Target, a helix-turn-helix DNA binding domain protein from Fromanvirus: MTAMLDVRPRARSTDPEASHDAAARLSTADTHCRALLEAFAVVAPEALTDVEAAELIGMDRVEAGRRGADLRAKGLIRWVLDRESGKPVRRYMESTGRRCGISKVTEQGLAFLAS

Starting minibinder, 71 residues: EEEKKKEKLKYLIERLIIMAPRVKKNNKNKRLKKIVFKRLSYYLYEFNGGDEDLFFFLFFLFYPLFFFSFR

Co-folded model of the target and the binder:
């Protein structure tokens, strides 16, 4: 039971150039990701949609959706799941006319901000 | 430990104060406004050691600026 191929770290699969590019993008995206992460953190333990977080910090909705996906991929925020059903909780957003998932900052996200 | 907690609260208060005008100005989402108010009130309360008098003073200081245009 040692088939760990699929658990390779994401950074492991990155070429050296792509790793440096990711670090450079992380520096630029770190500014945007950090700002968005702060929005989720300041309202903890309340949850926000990406649209609400974007509004809180004055970020474009499309950008916030992209940065929100990045934050979830890094484990810094997470979707809120209905405790009984295990299904994602969605919040109707009148501004978009859609039901949007809500997210909370994780402990890893809080640690990232404290660093 | 207590100093780290106060520094964290100060940071959160400062970030929310910077963010709050944007929520007040352009936000039709009443839920977001309530969330921001609830969290700011809580952080101010905790920062002042749960002192209700100081909390109400800060609340009345910020309430007109934050919630005057809140509808």
């Amino acid at each position: 039971m040692t088939a760990m191929l699929d658990v390779r770290p994401r950074a492991r699969s990155t070429d050296p150039e792509a790793s440096h590019d990711a670090a450079a993008r992380l520096s630029t995206a770190d500014t945007h990701c950090r700002a968005l992460l702060e929005a989720f953190a300041v309202v903890a333990p309340e949850a926000l949609t990406d649209v609400e977080a974007a509004e809180l910090i004055g970020m474009d909705r499309v950008e916030a959706g992209r940065r929100g996906a990045d934050l979830r991929a890094k484990g810094l925020i997470r979707w809120v799941l209905d405790r009984e059903s295990g299904k994602p909780v969605r919040r109707y957003m009148e501004s978009t006319g859609r039901r949007c998932g809500i997210s909370k900052v994780t402990e890893q996200g809080l640690a990232f901000l404290a660093s | 430990e207590e100093e780290k907690k106060k520094e964290k609260l100060k940071y959160l208060i400062e970030r929310l104060i910077i963010m709050a005008p944007r929520v007040k100005k352009n936000n039709k989402n009443k839920r977001l406004k309530k969330i921001v108010f609830k969290r700011l009130s809580y952080y101010l309360y905790e920062f002042n050691g749960g002192d209700e008098d100081l909390f109400f003073f800060l609340f009345f200081l910020f309430y007109p600026l934050f919630f005057f245009s809140f509808r």

The site centers on the target's Glu38, Val42 and Val43, the loop from Ala44 to Glu46, and the stretch from Glu52 to Gly58. The binder starts by covering it with its first two helices. All structures and effects on binding here are a model's estimates, presumably reasonable but never measured. Each design is compared with the template, the best sequence up to that point.

For the binder in complex with the target, Y11A/L32Y is predicted to be a strongly affinity-reducing change. In the template, Tyr11 on helix 1 hydrogen-bonds to the target's Glu38, and Leu32 on helix 2 rests against its Glu52 and Glu55. Alanine cannot make that bond and tyrosine needs more room than leucine, but with no reliable placement for the variant, either could be responsible.

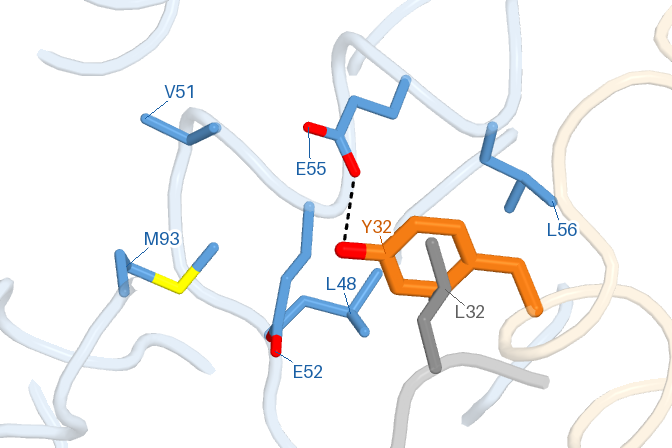
L32Y near the target's Glu52, Glu55 and Leu56, with the old side chain gray, the new one orange and target residues blue. Here and below, any dashes link polar atoms that lie close in one sampled model; the discussion ignores those that don't recur across predictions.

The predicted outcome of Y11W/M19I/V23Y/R31D is a large loss of binding. The template's Met19 lies across the target's Glu38, Val42, Leu56 and Ile57, Val23 touches Leu56, and Arg31 forms a salt bridge with Glu52. The variant has no dependable pose. Aspartate would set a negative charge against the target's Glu52, and the binder's Tyr11 hydroxyl is gone again, though neither effect is isolated.

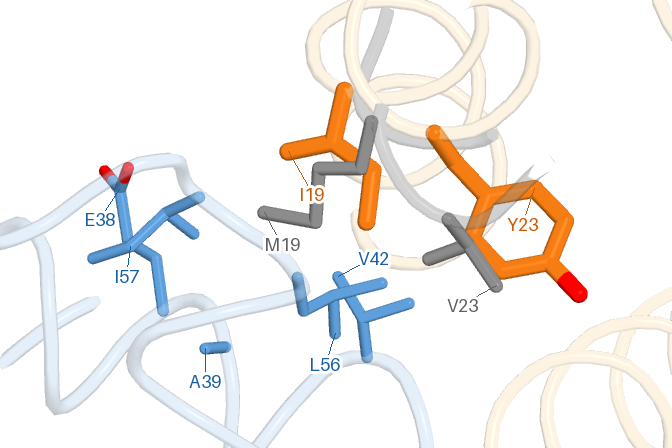
M19I and V23Y beside the target's Val42, Leu56 and Ile57.

Note that L16Q/V23P/R31P/I35L is expected to weaken the complex severely. The template's Leu16 covers the target's Val42, and Ile35 meets its Val43 and Glu46. The model cannot settle on a bound arrangement. Proline lacks a backbone NH, so placing one in each interface helix may distort them, besides removing the salt bridge from the binder's Arg31.

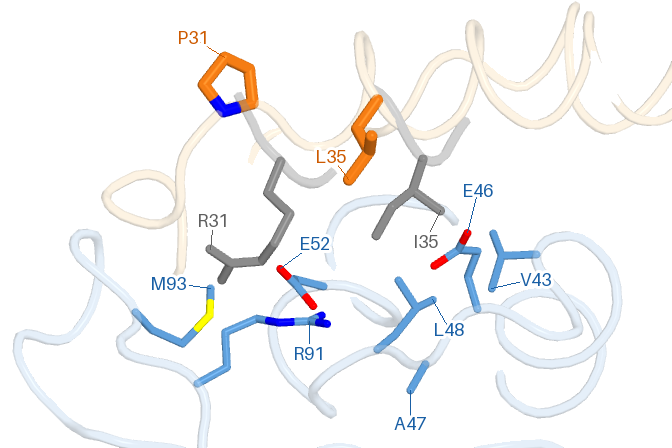
I35L and R31P, laid onto the template's pose, near the target's Val43, Glu46 and Glu52.

Predicted binding after K8F/F60S is improved, tentatively. The binder's Lys8 has no lasting contact, whereas Phe8 reaches the target's Leu110, Leu113 and Ala114, a nonpolar patch well suited to an aromatic ring. The binder's Tyr11 also gains a hydrogen bond to the target's Arg34. Position 60 stays off the interface, making Phe8 the likelier contributor. This design becomes the template.

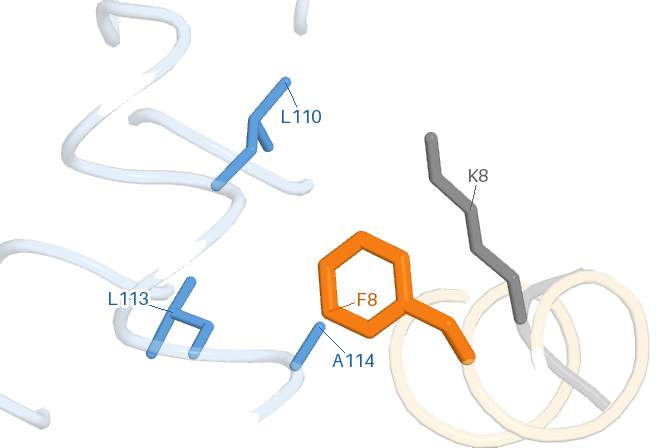
K8F with the target's Leu110, Leu113 and Ala114.

In complex with the target, M19F/A20I/P21R/R22Y is modelled as an affinity-neutral change. The binder's Phe19 keeps methionine's partners except the target's Ala39, and Tyr22 keeps arginine's contact with Gly58 but not with Ile57. Binder positions 20 and 21 make no steady contact. Another large hydrophobic residue seems acceptable at 19, but the template stays.

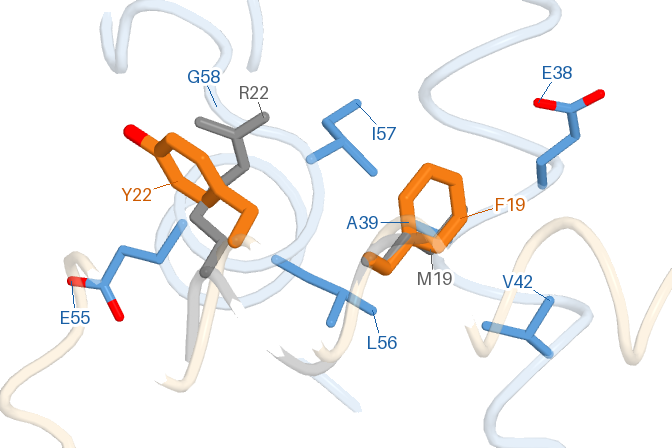
M19F and R22Y by the target's Val42, Leu56, Ile57 and Gly58.

The computed outcome of R39N/Y43F is a gain in binding. On helix 2, Arg39 hydrogen-bonds to the backbone of the target's Ala44, while the shorter Asn39 bonds to the backbone of Val42, Val43 and Ala44. The binder's Phe43 gives up tyrosine's bond to the Val42 backbone and packs against that residue instead. A compact amide plausibly fits this exposed helix end well. Both substitutions are carried forward.

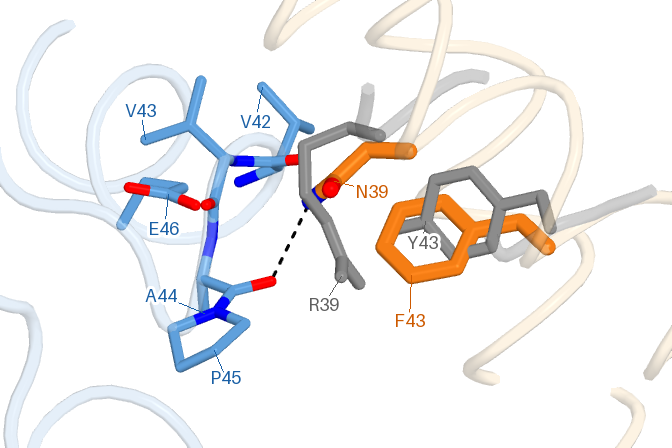
R39N and Y43F along the target's Val42, Val43 and Ala44.

F8M/L32Y is expected to weaken the complex. The binder's Met8 holds the target's Leu113 and Ala114 but lets go of Leu110. Tyr32 adds to leucine's Leu56 contact, touching the target's Glu52 and hydrogen-bonding to Glu55. Those additions do not rescue the design, perhaps because methionine covers the nonpolar patch less well, or because tyrosine has a cost the contacts do not show.

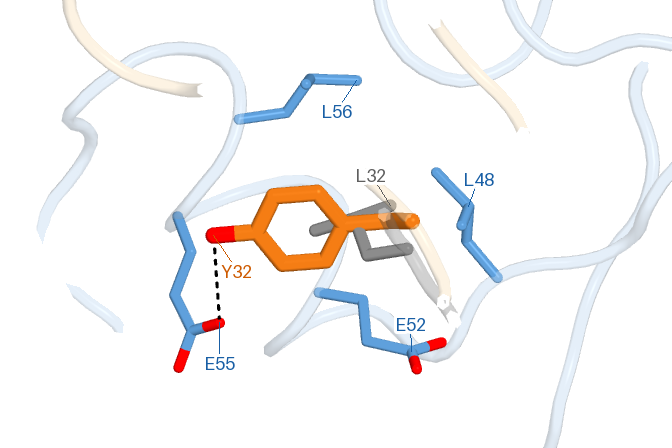
L32Y among the target's Leu48, Glu52, Glu55 and Leu56.

Modelled binding after L16M/M19Q is sharply reduced, and no trustworthy pose emerges. The template's Leu16 and Met19 both cover the target's Val42, with Met19 extending to Leu56 and Ile57. Glutamine is about as long as methionine but polar, so burying it here is the more likely problem.

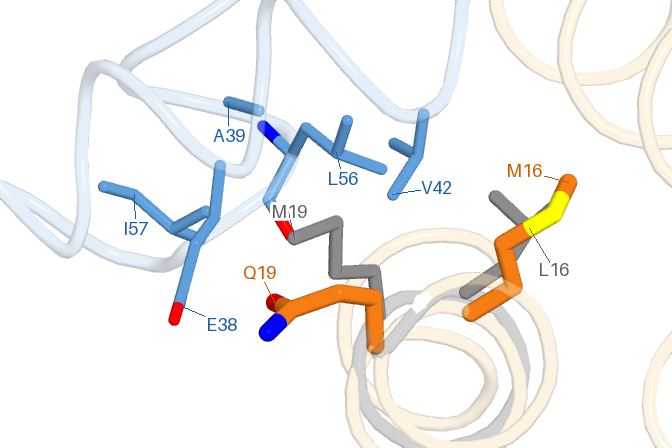
M19Q and L16M near the target's Val42, Leu56 and Ile57.

For the bound complex, Y11E/L12H is predicted to lower affinity greatly. The template's Tyr11 hydrogen-bonds to the target's Arg34 and Glu38, while Leu12 only grazes Ala41 and Val42. Neither replacement keeps a contact, and the binder's Phe8 leaves its patch too. Repulsion between the new glutamate and the target's Glu38 may dislodge this end of helix 1.

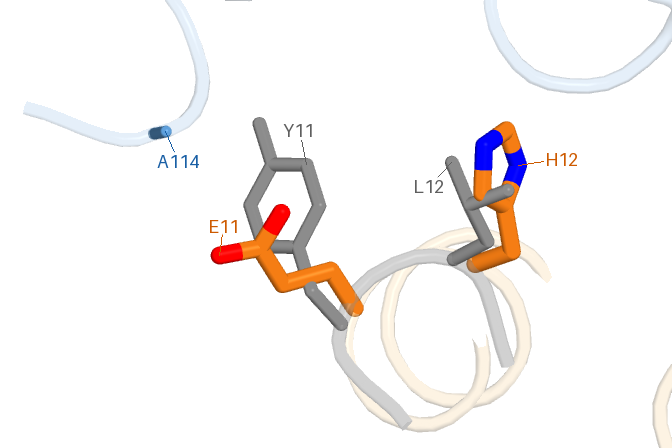
Y11E and L12H with the target's Ala114, the old binder laid onto the new pose.

The expected outcome of E2S/R15K/N29L/F62H is a gain in binding. The binder's Lys15 forms a salt bridge with the target's Glu38, where arginine in the template only packs. Leu29, in a loop, trades asparagine's hydrogen bond to the target's Glu52 for packing on Glu55. On helix 3, His62 newly reaches the target's Pro45 and Phe59 picks up Ala44 and Leu110, although Phe8 slips off Leu110. Ser2 makes no contact. The credit cannot be divided, and all four substitutions enter the template.

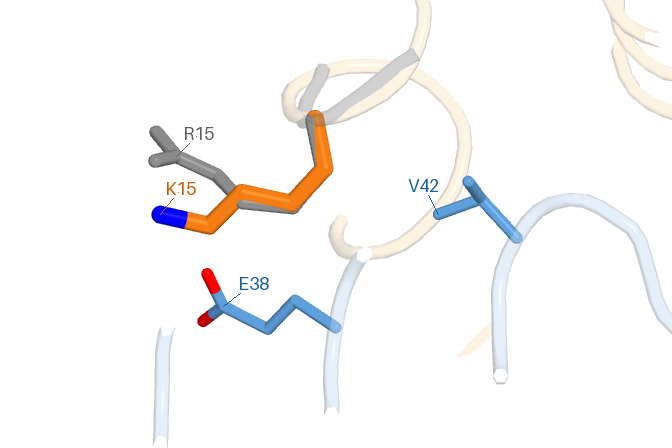
R15K beside the target's Glu38 and Val42.

Note that L32Q/I35M is expected to weaken the complex greatly. The template's Leu32 sits on the target's Glu52 and Leu56, and Ile35 on its Val43 and Glu46. The variant cannot be placed with confidence. Branched hydrophobic side chains may anchor helix 2 better than this more flexible, partly polar pair.

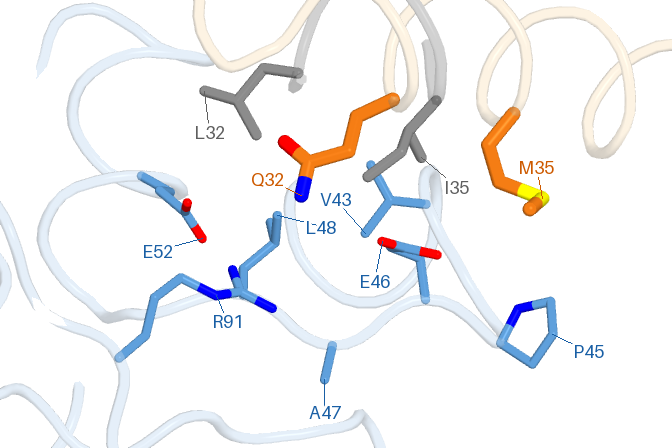
L32Q and I35M near the target's Val43, Glu46, Leu48 and Glu52.

Predicted binding after R22F/F66L is reduced, tentatively. The binder's Phe22 keeps arginine's contacts with the target's Ile57 and Gly58 and adds Leu56. On helix 4, Phe66 spans the target's Glu107, Leu110, Ala111 and Ala114. Leu66 retains the backbone bond to Glu107 but packs only against Leu110 and Ala111, and that smaller footprint may explain the loss.

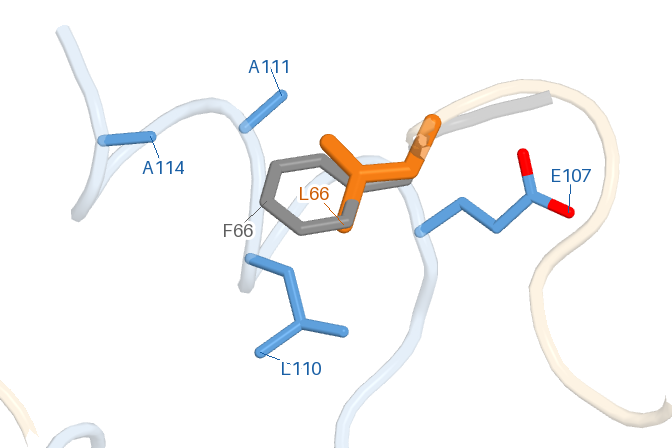
F66L against the target's Glu107, Leu110, Ala111 and Ala114.

In complex with the target, R31W/L32Y/I35K/F66V is computed to be a strongly affinity-reducing change. The binder's Trp31 merely brushes the target's Glu46, losing arginine's salt bridge to Glu52 and its bond to the Ala47 backbone. Tyr32, Lys35 and Val66 keep none of their predecessors' contacts, and the binder shifts position. Disturbing helices 2 and 4 together probably leaves too little to hold the pose.

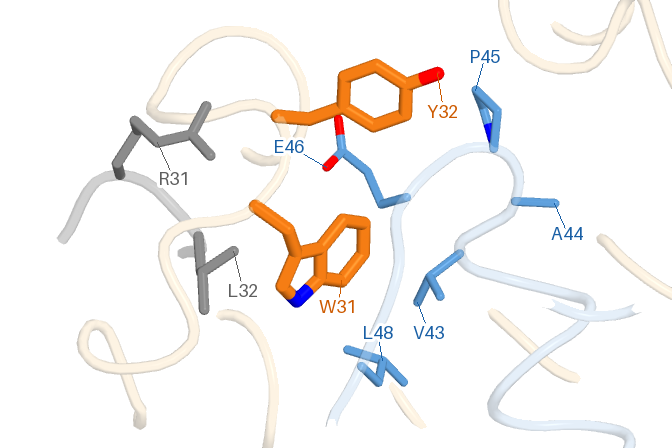
L32Y and R31W near the target's Val43, Glu46 and Leu48, the old binder laid onto the new pose.

The predicted outcome of N39W/F66Y is a large loss of binding, with no credible pose. Tryptophan is probably too bulky to reproduce the bonds from the binder's Asn39 to the backbone of the target's Val42 and Ala44. Tyr66 also brings a hydroxyl to a largely nonpolar patch, so the cause remains uncertain.

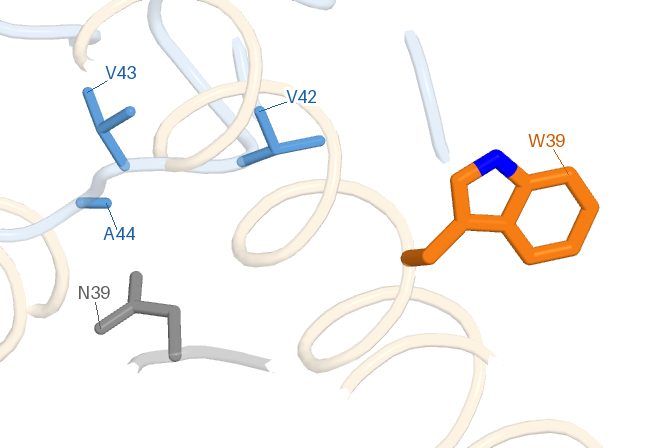
N39W, laid onto the template's pose, at the target's Val42, Val43 and Ala44.

K15L/R22Q/V36I/F55L is expected to weaken the complex. The binder's Leu15 packs against the target's Glu38 and Val42 but cannot form lysine's salt bridge. Gln22 touches the target's Leu56 in place of Ile57 and Gly58. Binder positions 36 and 55 are marginal contacts at most, while Leu32 moves from the target's Glu52 and Leu56 to Leu48. The missing charge pair is one plausible cause among several.

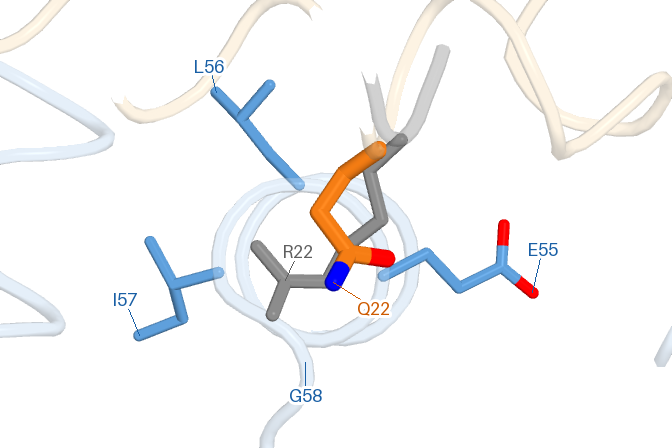
R22Q by the target's Glu55, Leu56, Ile57 and Gly58.

Computed binding after F56S/F68A is improved, tentatively. Neither binder position holds a contact before or after, and the only addition is Asn39 packing against the target's Val43. The contacts do little to explain the gain, though shedding these rings might help helices 3 and 4 settle. This design becomes the template.

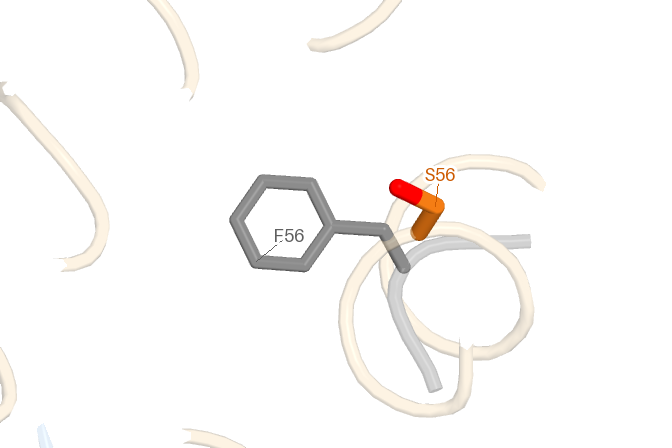
F56S, with no target residue close enough to be drawn.

For the binder in complex with the target, L16A/F57K is predicted to be affinity-neutral. The binder's Ala16 still touches the target's Val42, and position 57 remains off the interface. Small changes elsewhere appear to offset one another: the binder's Tyr11 gains the target's Leu113, for example, while Lys38 loses its salt bridge to Glu46. Leucine's bulk seems dispensable at 16, and the template stays.

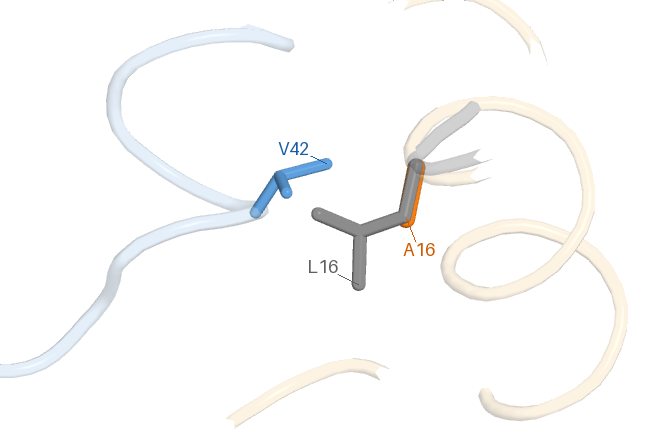
L16A next to the target's Val42.

The best design combines K8F/F60S, R39N/Y43F, E2S/R15K/N29L/F62H and F56S/F68A. It has a confidently modelled interface and is predicted to bind far better than the start.

Final sequence: ESEKKKEFLKYLIEKLIIMAPRVKKNNKLKRLKKIVFKNLSYFLYEFNGGDEDLFSFLFSLHYPLFFASFR

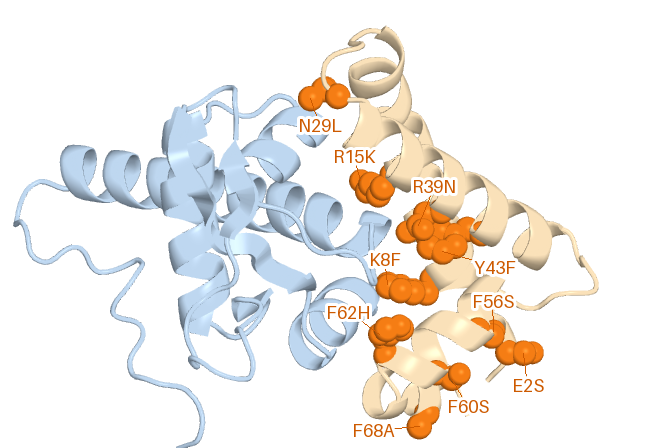
The final complex, with the target pale blue, the binder pale orange and side chains that differ from the start as orange spheres.

The predictions favor broad nonpolar coverage of this target, edged with well-placed polar groups. On binder helix 1, that means an aromatic ring at 8 for the target's Leu110, Leu113 and Ala114, tyrosine at 11 for Arg34 and Glu38, lysine at 15 for Glu38, and a large hydrophobic residue at 19 between Val42 and Leu56. On helix 2, they favor Arg31 facing the target's Glu52, branched hydrophobic residues at 32 and 35, and a small amide at 39 for the backbone from Val42 to Ala44. Toward the binder's C terminus, Phe59, His62 and the untested Tyr63 cover the target's Ala44 and Pro45, and Phe66 lies on Leu110, Ala111 and Ala114.

Since substitutions always come in groups, the cautions are inferences. The predictions argue against replacing the binder's Tyr11 or Phe66, putting tyrosine at 32 or tryptophan at 39, burying polar side chains at 19, 32 or 35, adding prolines to the interface helices, and facing the target's glutamates with acidic residues.